User: A loop methionine flanked by two aspartates marks the site on the target, osmotically inducible protein OsmC from the Bacteroidota/Chlorobiota group. The binder is an antibody Fv, numbered sequentially along each chain.

Target: MGNGEAFSPTDLFATSLGICGITTIAIKMKDMDINFDNTAVRVEKHMTTDLPRKVAKVIVEYTFAQRINELYRDTIRKIAESCPVALSISPEVEKVYIYNFPDQLPLRFDFEIISPLSASTFI

Starting Fv: VH: QVQLVQSGAEVKKPGSSVKVSCKASGGTSDPYRISWVRQAPGQGLEWMGGINHGVDKANYAQKFQGRVTITADESTSTAYMELSSLRSEDTAVYYCARQSLILGPDGTLRPGASAIWGQGTTVTVSS VL: QSALTQPASVSASPGQSITISCTGTSSDIGGYDRVSWYQQHPGKAPKLLIFDVNERPSGVSHRFSGSKSGNTASLTISGLQAEDEADYYCASYLESGRWVFGTGTKVTVL

Predicted starting complex, target first:
């Protein structure tokens, strides 16, 4: 689009949570020969409906580009959910994590999520 | 009780390749790494490279980069080491060894010591 | 990557204590607390004696102990016994999941 729209401060807040998680995974598992490059990060920001206006919930969805063995999946979740940003934001902000691990060769059909927040940041 | 059983002895000519297998039995659900270590007659142990269980990519000691290929087959719990362009200096016993992948309190995952060793595979390269 | 430096041989009488040194760099021994020691009898596979500098696996005698200072790790064998006659190798973690072994030390029990 040619609008020139910029992210709001709360969009940057929500994006920071998503980026922190995958960055921390890559750092803490740097010796495992697992390539986390090209991991899709989708972030949904949900504001409060009542005053005061603030971030109520952030949904972070990771889609990994490579098959990751089941042995590593719990470790990956634990690292992402305890990244520095996750530990630093108010506990009143609900954090929801979704992890999509490919099991086999890529499927040929498109995978579509119906979400009113499809305008979420895709990194 | 995990055991590593390696393929049998090989006699090879210079310029050829050898592929040694290492089958894990009595496996566990814990993450682990298979490393390959060789020992020429009368010489010390030399780390060649390794592969983490459940990961397709291996890494290698610089000395062997380009000549060694390490792979694994998860369905058979078997790791492989293939050494190409063999020379007489490659005459050695080749060991596989299992390292635990150790998760620290801060969530950092690193390979530990080689706790379990295969019986060794003698490769003789003769002209 | 250069091998870690160990003395070629050490000898002592039964009941004595010996210490084997293992010297590396800030990129291996000095940079990580991931040093291991292995015992190898002739014709046999190596056996793990010490991991993570000073930890003993279950079943390894308390006569074996490990330590580290700066870029040098040490294995101490106290109460030397005839069956301790073997080759001993240190190994250290190196970045990116790599490892390096020491040059090896032959222990002779007099």
């Amino acid at each position: 689009m040619g609008n020139g729209e910029a992210f709001s401060p709360t969009d940057l807040f929500a994006t920071s949570l998503g980026i922190c998680g995958i960055t921390t995974i890559a750092i803490k598992m740097k010796d495992m020969d697992i390539n986390f490059d090209n991991t899709a990060v989708r972030v949904e920001k949900h504001m409060t409906t009542d005053l005061p206006r603030k971030v109520a919930k952030v949904i972070v969805e990771y889609t990994f580009a490579q098959r990751i063995n089941e042995l590593y999946r719990d470790t990956i979740r634990k690292i992402a959910e305890s990244c520095p940003v996750a530990l630093s934001i108010s506990p009143e902000v609900e954090k929801v994590y979704i992890y999509n691990f490919p099991d086999q060769l890529p499927l040929r059909f498109d995978f579509e999520i119906i979400s009113p927040l499809s305008a979420s940041t895709f990194i | 009780q995990v055991q590593l059983v390696q393929s049998g002895a090989e006699v090879k000519k210079p310029g050829s390749s050898v592929k040694v297998s290492c089958k894990a039995s009595g496996g566990t659900s814990d993450p682990y790494r298979i490393s390959w270590v060789r020992q020429a007659p009368g010489q010390g142990l030399e780390w060649m490279g390794g592969i983490n269980h459940g990961v397709d990519k291996a890494n290698y000691a610089q000395k062997f980069q380009g000549r060694v290929t390490i792979t694994a087959d998860e369905s058979t719990s078997t790791a492989y080491m293939e050494l190409s362009s063999l020379r007489s200096e490659d005459t050695a016993v080749y060991y596989c060894a299992r390292q635990s992948l150790i998760l620290g309190p801060d969530g950092t995952l690193r390979p530990g010591a080689s706790a379990i060793w295969g019986q060794g595979t003698t490769v003789t390269v003769s002209s | 990557q250069s091998a870690l430096t160990q003395p070629a041989s050490v000898s002592a009488s039964p009941g004595q204590s010996i210490t084997i040194s293992c010297t590396g760099t800030s990129s291996d021994i000095g940079g990580y607390d991931r040093v291991s020691w292995y015992q190898q009898h002739p014709g046999k596979a190596p056996k793990l004696l010490i991991f993570d500098v000073n930890e003993r696996p279950s079943g390894v005698s308390h006569r074996f102990s490990g330590s580290k200072s700066g870029n040098t790790a040490s294995l101490t064998i106290s109460g030397l016994q005839a069956e301790d006659e073997a080759d001993y190798y240190c190994a250290s973690y190196l970045e990116s999941g790599r490892w390096v072994f020491g040059t090896g030390t032959k222990v002779t029990v007099l």

Advisor: That methionine is the target's Met32. Every structure and binding effect here is a computed prediction, not a measurement. Each round is compared with the parent, the best design so far.

User: The first round takes heavy-chain asparagine 52 to tryptophan, histidine 53 to aspartate and glycine 54 to histidine, and light-chain glutamate 95 to asparagine. On the target, Asn52 hydrogen-bonds to Met32's backbone, His53 touches Leu71 and Tyr72, Gly54 grazes Asn69, and Glu95 grazes Asp31. True or false: binding changes very little.

Advisor: False; predicted binding deteriorates. No reliable pose emerges, so the cause is unclear.

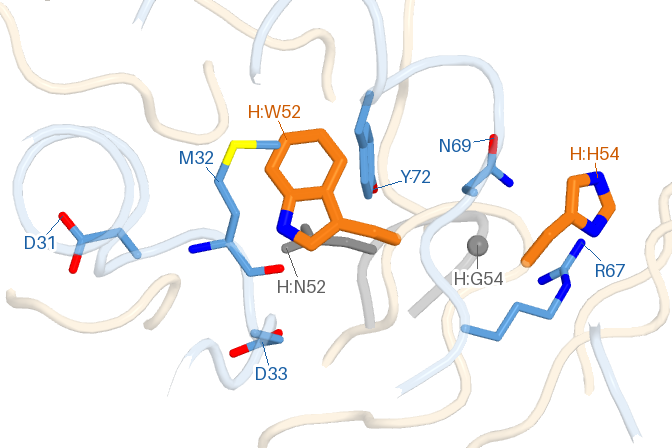
Heavy-chain asparagine 52 to tryptophan and glycine 54 to histidine near target Met32 and Asn69, with old side chains gray, new ones orange and target residues blue. Only one of the repeated predictions is pictured each time, with dashes for its possible hydrogen bonds; the text counts only contacts that most of the models share.

User: Take heavy-chain proline 31 to isoleucine, aspartate 106 to leucine and glycine 107 to serine, and light-chain leucine 94 to glycine. Pro31 rests on target Leu71 and Tyr72, Asp106 makes a backbone hydrogen bond with target Lys28, Gly107 brushes that lysine, and Leu94 has no steady contact. Say whether this raises binding.

Advisor: It doesn't; it sharply lowers predicted binding. The pose is uncertain, though exchanging prolines and glycines may disturb loop shape.

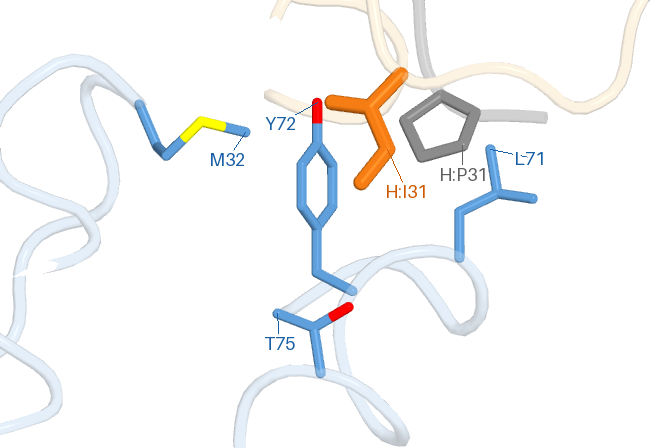
Heavy-chain proline 31 to isoleucine near target Leu71 and Tyr72.

User: Consider heavy-chain glycine 54 to histidine, aspartate 106 to leucine and proline 111 to valine, with light-chain serine 96 to aspartate. Pro111 skims target Met32, and Ser96 has a backbone hydrogen bond with target Asp31. Might this bind more poorly?

Advisor: Yes, much poorer binding is expected, with no dependable pose. An acid placed beside target Asp31 could be repelled, but that mutation isn't isolated.

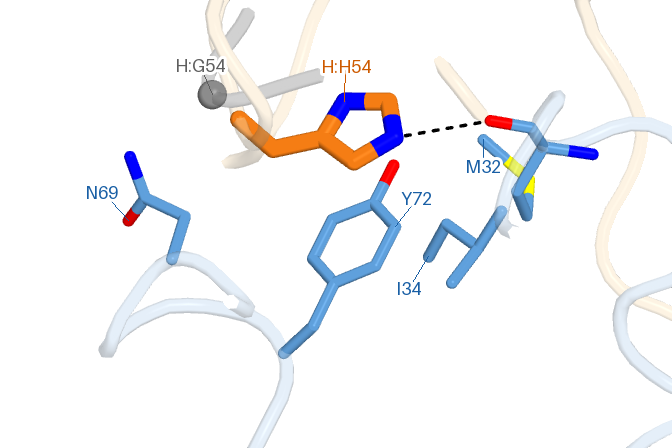
Heavy-chain glycine 54 to histidine near target Asn69 and Tyr72.

User: Next come heavy-chain serine 29 to alanine and proline 111 to arginine, and light-chain tyrosine 93 to leucine and glutamate 95 to phenylalanine. Ser29 grazes target Leu71, and Tyr93 hydrogen-bonds to target Asp31. True or false: binding hardly changes.

Advisor: False; modelled binding deteriorates. Leucine lacks tyrosine's hydroxyl, but with the pose unresolved, that explanation is only a guess.

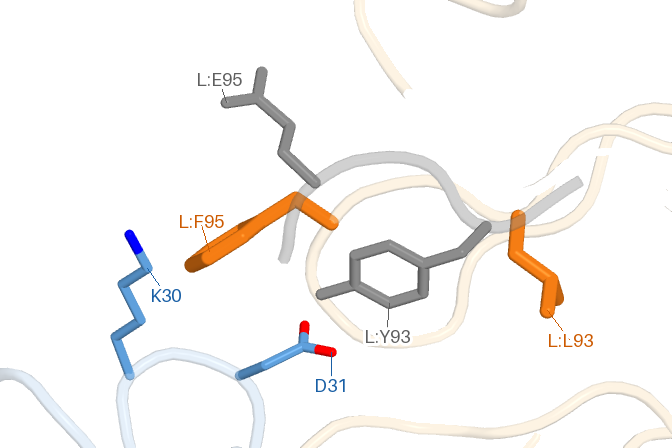
Light-chain glutamate 95 to phenylalanine and tyrosine 93 to leucine near target Lys30 and Asp31.

User: Say whether light-chain serine 96 to tyrosine, at that backbone bond with target Asp31, raises binding.

Advisor: It does in the prediction, and this becomes the parent. Tyr96 keeps the bond and lies against target Lys30, plausibly because a ring suits lysine's long hydrocarbon stem. Light-chain Gly97 gains a backbone bond with target Asp31, while heavy-chain Glu74 loses its salt bridge to target Arg67.

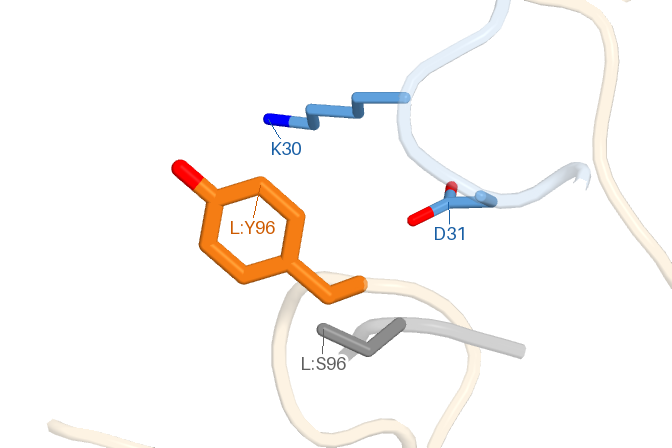
Light-chain serine 96 to tyrosine beside target Lys30 and Asp31.

User: Take heavy-chain valine 55 to leucine, aspartate 106 to tryptophan and leucine 109 to glutamate, and light-chain arginine 34 to leucine. On the target, Val55 sits against Asp33, Ile34 and Tyr72, Leu109 covers Met32 and bonds backbone to backbone with Lys28, and Arg34 pairs with Asp31. Might binding be poorer?

Advisor: Yes, far poorer binding is expected. The placement is doubtful, but putting a charge against methionine and removing a salt bridge could both be costly.

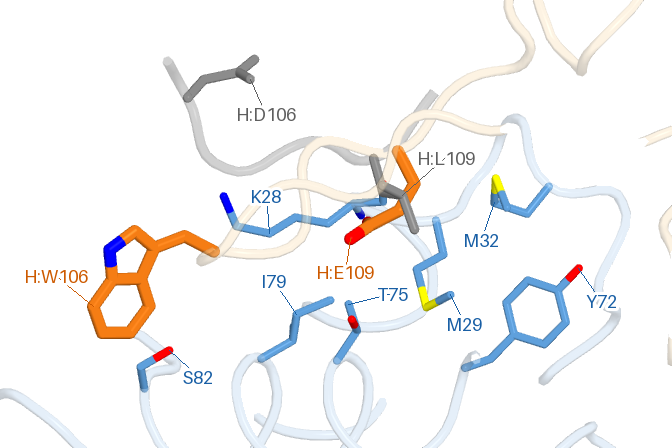
Heavy-chain leucine 109 to glutamate and aspartate 106 to tryptophan near target Lys28 and Met32.

User: Now heavy-chain asparagine 52 to alanine, valine 55 to isoleucine and threonine 108 to asparagine, with light-chain glutamate 95 to glycine. On the target, Asn52 hydrogen-bonds to Met32 and Asp33, Thr108 brushes Lys28 and Asp31, and Glu95 now salt-bridges Lys30. True or false: little changes.

Advisor: False; computed binding deteriorates greatly, and no trustworthy pose appears. Losing the salt bridge and shrinking the side chain against target Met32 may contribute.

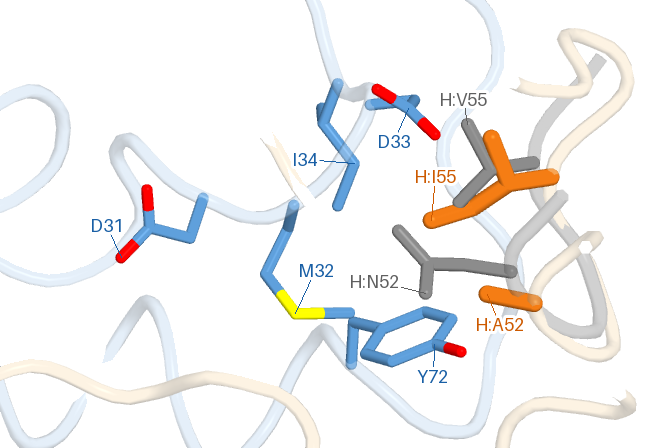
Heavy-chain valine 55 to isoleucine and asparagine 52 to alanine near target Met32, Asp33 and Ile34.

User: Say whether heavy-chain glycine 107 to tyrosine with threonine 108 to arginine raises binding. Both old residues only skim target Lys28, and Thr108 also skims target Asp31.

Advisor: It doesn't; predicted binding falls steeply. Without a credible pose, contacts offer no explanation, and neither mutation can be judged separately.

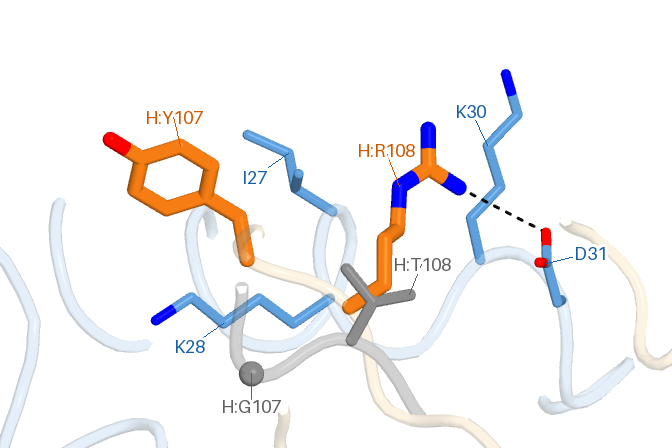
Heavy-chain threonine 108 to arginine and glycine 107 to tyrosine near target Lys28 and Asp31.

User: Might heavy-chain aspartate 56 to glutamate with light-chain tyrosine 93 to histidine bind more poorly? Asp56 has no steady contact, while Tyr93 leans on and hydrogen-bonds to target Asp31.

Advisor: Yes, poorer binding is expected. Neither new residue holds a contact. The shorter histidine may fail to reach target Asp31, though Glu56 could matter too.

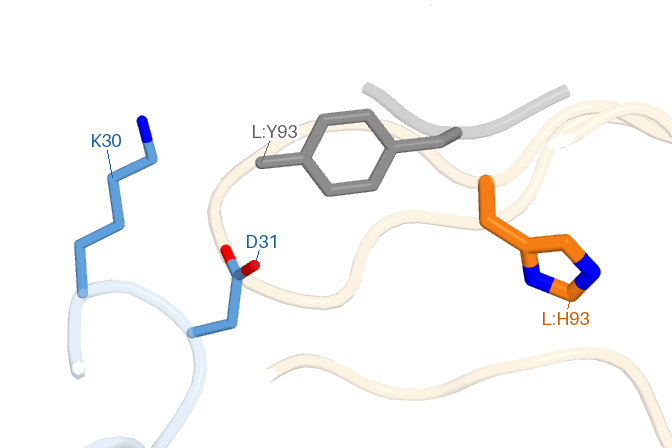
Light-chain tyrosine 93 to histidine near target Lys30 and Asp31.

User: Consider heavy-chain asparagine 52 to histidine, aspartate 56 to isoleucine and glycine 107 to arginine, with light-chain tyrosine 96 to glutamine. These include the residues against target Met32 and Lys30. True or false: binding stays much the same.

Advisor: False; predicted binding deteriorates badly. The pose is unsettled, though giving up the helpful Tyr96 ring is one plausible cost.

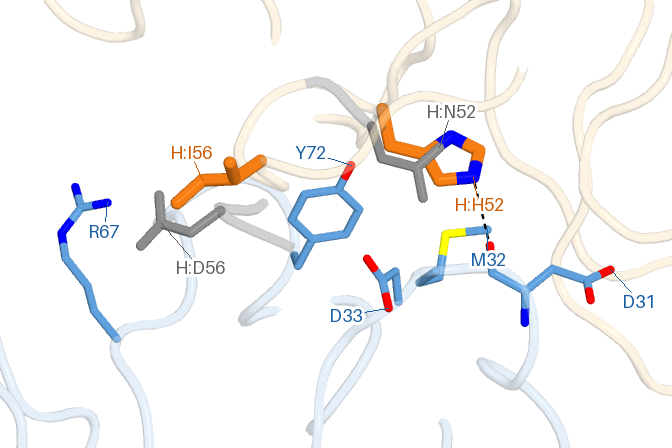
Heavy-chain asparagine 52 to histidine and aspartate 56 to isoleucine near target Met32 and Asp33.

User: Say whether heavy-chain aspartate 30 to glutamate with glycine 107 to tyrosine raises binding. Asp30 has no lasting contact, and Gly107 just brushes target Lys28.

Advisor: It does in the model, giving a new parent. Tyr107 reaches the target helix at Lys78, Ile79 and Ser82, and heavy-chain Asp106 gains a salt bridge to target Lys28, although light-chain Tyr93 lets go of target Asp31. Glu30 makes no steady contact, so the added packing is the likelier cause, though it isn't isolated.

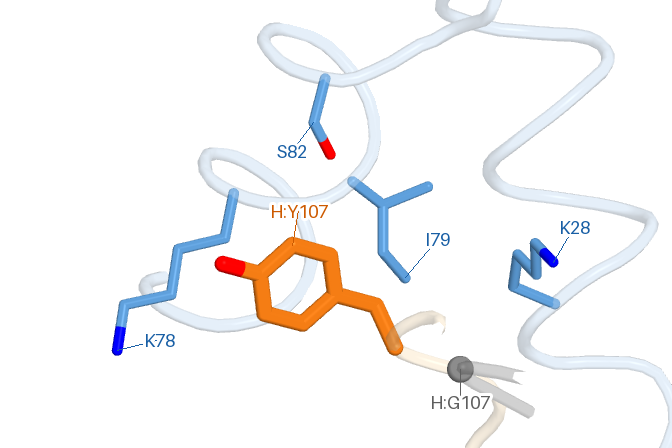
Heavy-chain glycine 107 to tyrosine near target Lys78, Ile79 and Ser82.

User: Take heavy-chain histidine 53 to tryptophan, threonine 108 to arginine and alanine 115 to valine. His53 rests on target Leu71 with a backbone bond to target Tyr72, Thr108 grazes target Lys28, and Ala115 has no steady contact. Might this bind more poorly?

Advisor: No; it should bind better, and it becomes the parent. Trp53 keeps histidine's contacts with a broader ring. Arg108 lies along target Lys28 and salt-bridges target Asp31, despite the like charge of target Lys30 nearby. Val115 stays out of contact, and heavy-chain Arg33 loses its salt bridge to target Asp33. Tyr107 and Arg108 fared badly together on an earlier parent, so their effect appears to depend on the surrounding sequence.

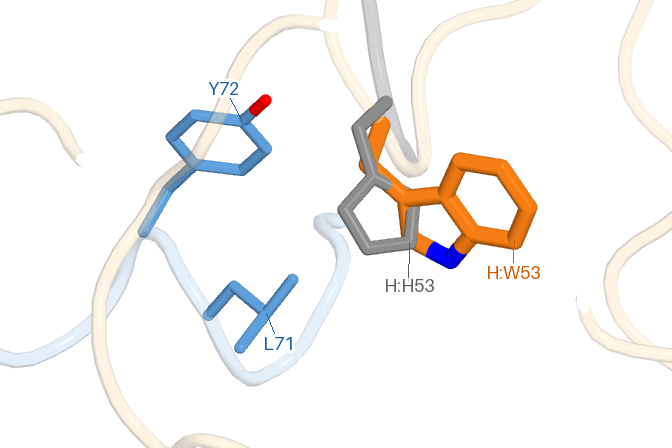
Heavy-chain histidine 53 to tryptophan beside target Leu71 and Tyr72.

User: Next are heavy-chain arginine 33 to glutamine, asparagine 52 to phenylalanine and alanine 113 to glycine, with light-chain glutamate 55 to lysine. Only Asn52 steadily touches the target, at Met32. True or false: binding changes very little.

Advisor: False; predicted binding improves, and all these mutations carry forward. Phe52 lies on target Met32, while the others make no steady contact. Aromatic rings pair well with methionine, and Asn52 has already lost its backbone bond there, so the exchange may give up little. The credit can't be divided, however.

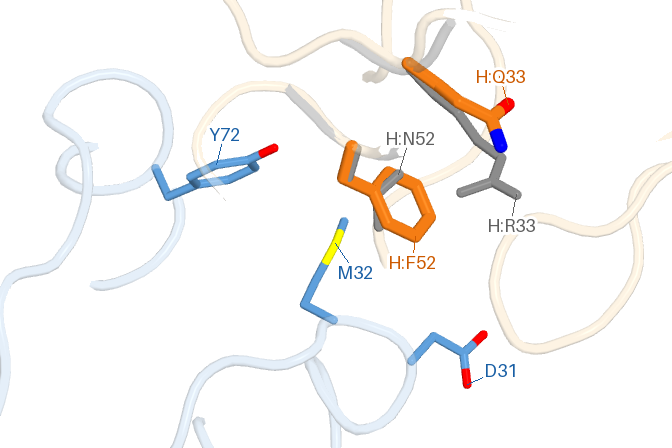
Heavy-chain asparagine 52 to phenylalanine and arginine 33 to glutamine near target Met32 and Tyr72.

User: Heavy-chain Tyr107 now rests on target Lys28 and Ser82. Say whether tyrosine 107 to leucine raises binding.

Advisor: It doesn't; predicted binding is flat, and the parent stays. Leucine touches the same residues, suggesting that nonpolar bulk serves here without a ring or hydroxyl.

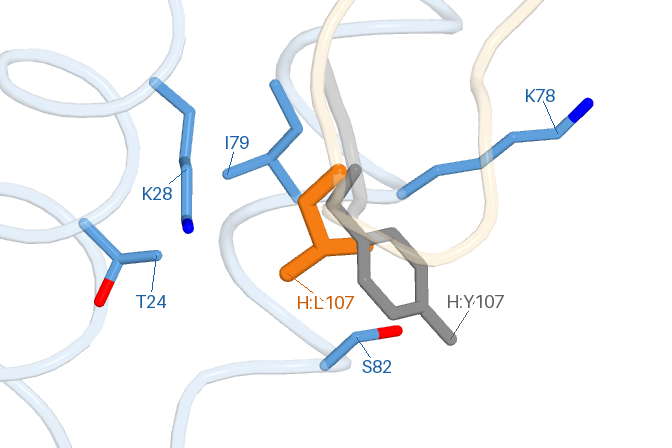
Heavy-chain tyrosine 107 to leucine near target Lys28 and Ser82.

User: Consider heavy-chain phenylalanine 52 to tryptophan and leucine 103 to phenylalanine, with light-chain tyrosine 96 to aspartate. On the target, Phe52 covers Met32, Leu103 sits against Thr75, Lys78 and Ile79, and Tyr96 packs against Asp31 and shares a backbone bond with it. Might binding be poorer?

Advisor: Yes, much poorer binding is expected. Trp52 spreads onto target Asp31, Phe103 loses target Thr75, and Asp96 scarcely reaches target Asp31. Repulsion between the acids and a poorer fit on the helix are both plausible.

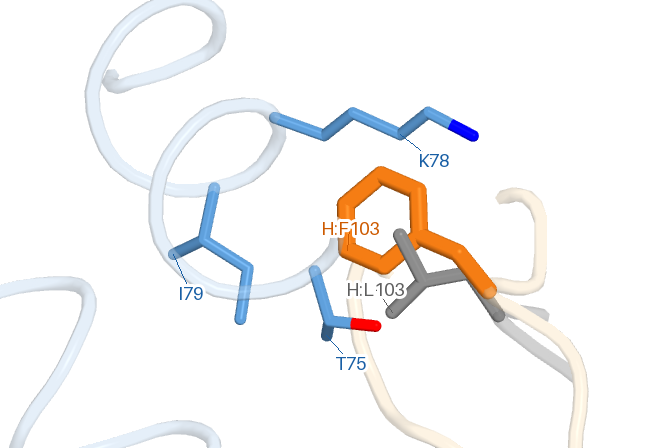
Heavy-chain leucine 103 to phenylalanine near target Thr75, Lys78 and Ile79.

User: Take heavy-chain serine 29 to arginine, phenylalanine 52 to tyrosine, glycine 54 to proline and arginine 108 to tryptophan. On the target, Ser29 grazes Leu71, Phe52 covers Met32, Gly54 skims Asn69 and Tyr72, and Arg108 pairs with Asp31. True or false: binding barely moves.

Advisor: False; modelled binding deteriorates severely, leaving no reliable pose. Tryptophan can't form the salt bridge, and proline may strain the loop.

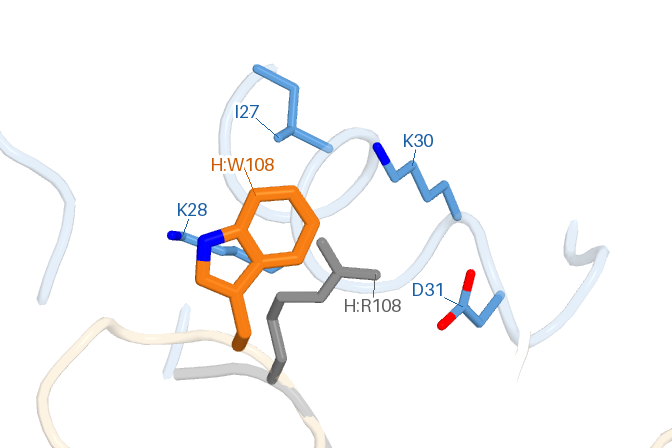
Heavy-chain arginine 108 to tryptophan near target Lys28, Lys30 and Asp31.

User: Say whether heavy-chain glutamate 30 to aspartate, proline 31 to threonine and phenylalanine 52 to isoleucine raise binding. On the target, Glu30 brushes Leu71, Pro31 rests on Tyr72, and Phe52 covers Met32.

Advisor: They don't; predicted binding drops a long way. The pose is uncertain, but losing the rings against target Tyr72 and Met32 may loosen the fit.

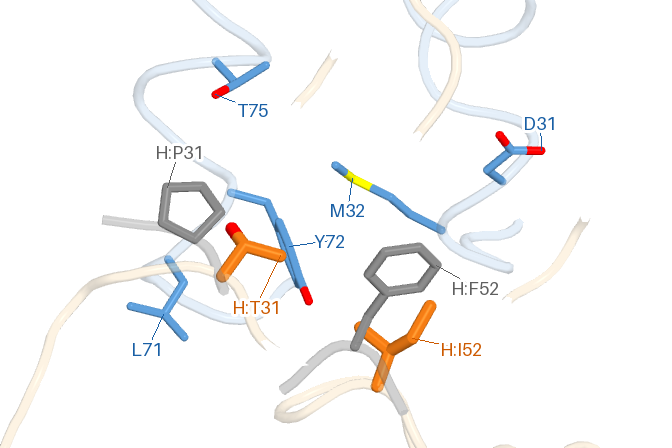
Heavy-chain proline 31 to threonine and phenylalanine 52 to isoleucine near target Met32 and Tyr72.

User: Which design is best overall, and what does this target want?

Advisor: The best is the parent from the round that introduces heavy-chain Phe52. It is predicted to bind far better than the start, with a confidently modelled interface.

Its sequence: VH: QVQLVQSGAEVKKPGSSVKVSCKASGGTSEPYQISWVRQAPGQGLEWMGGIFWGVDKANYAQKFQGRVTITADESTSTAYMELSSLRSEDTAVYYCARQSLILGPDYRLRPGGSVIWGQGTTVTVSS VL: QSALTQPASVSASPGQSITISCTGTSSDIGGYDRVSWYQQHPGKAPKLLIFDVNKRPSGVSHRFSGSKSGNTASLTISGLQAEDEADYYCASYLEYGRWVFGTGTKVTVL

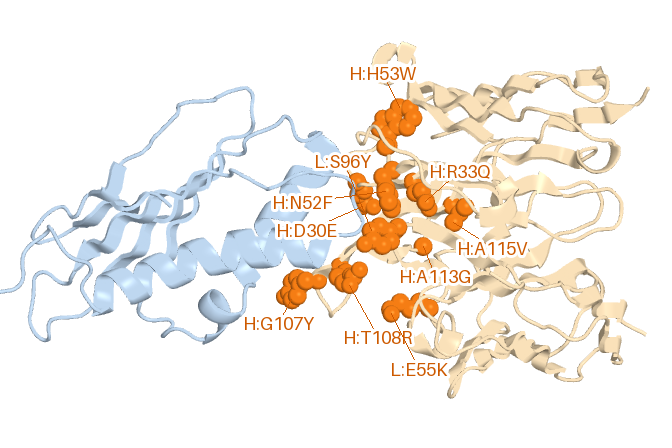
The whole final complex, with the target pale blue, the binder pale orange and side chains that differ from the start as orange spheres.

The predictions favor nonpolar cover over the target's Met32, Leu71 and Tyr72, supplied by heavy-chain Pro31, Tyr32, Phe52, Trp53, Val55 and Leu109. Along the helix, they favor heavy-chain Leu103 against target Thr75, Lys78 and Ile79. Heavy-chain position 107 takes tyrosine or leucine against target Lys28 and Ser82.

At the charged patches, they favor opposite charges: heavy-chain Arg108 with target Asp31, light-chain Glu95 with target Lys30, and heavy-chain Glu74 with target Arg67. Heavy-chain Asp106 adds a backbone bond with target Lys28, and light-chain Tyr96, the only gain traced to a single mutation, suits the loop at target Lys30 and Asp31.

They disfavor designs with an acid at light-chain 96 or heavy-chain 109, or with heavy-chain Pro31, Gly54, Val55 or Asp106 replaced. Those warnings are tentative, since each comes from combined mutations, mostly without a dependable pose.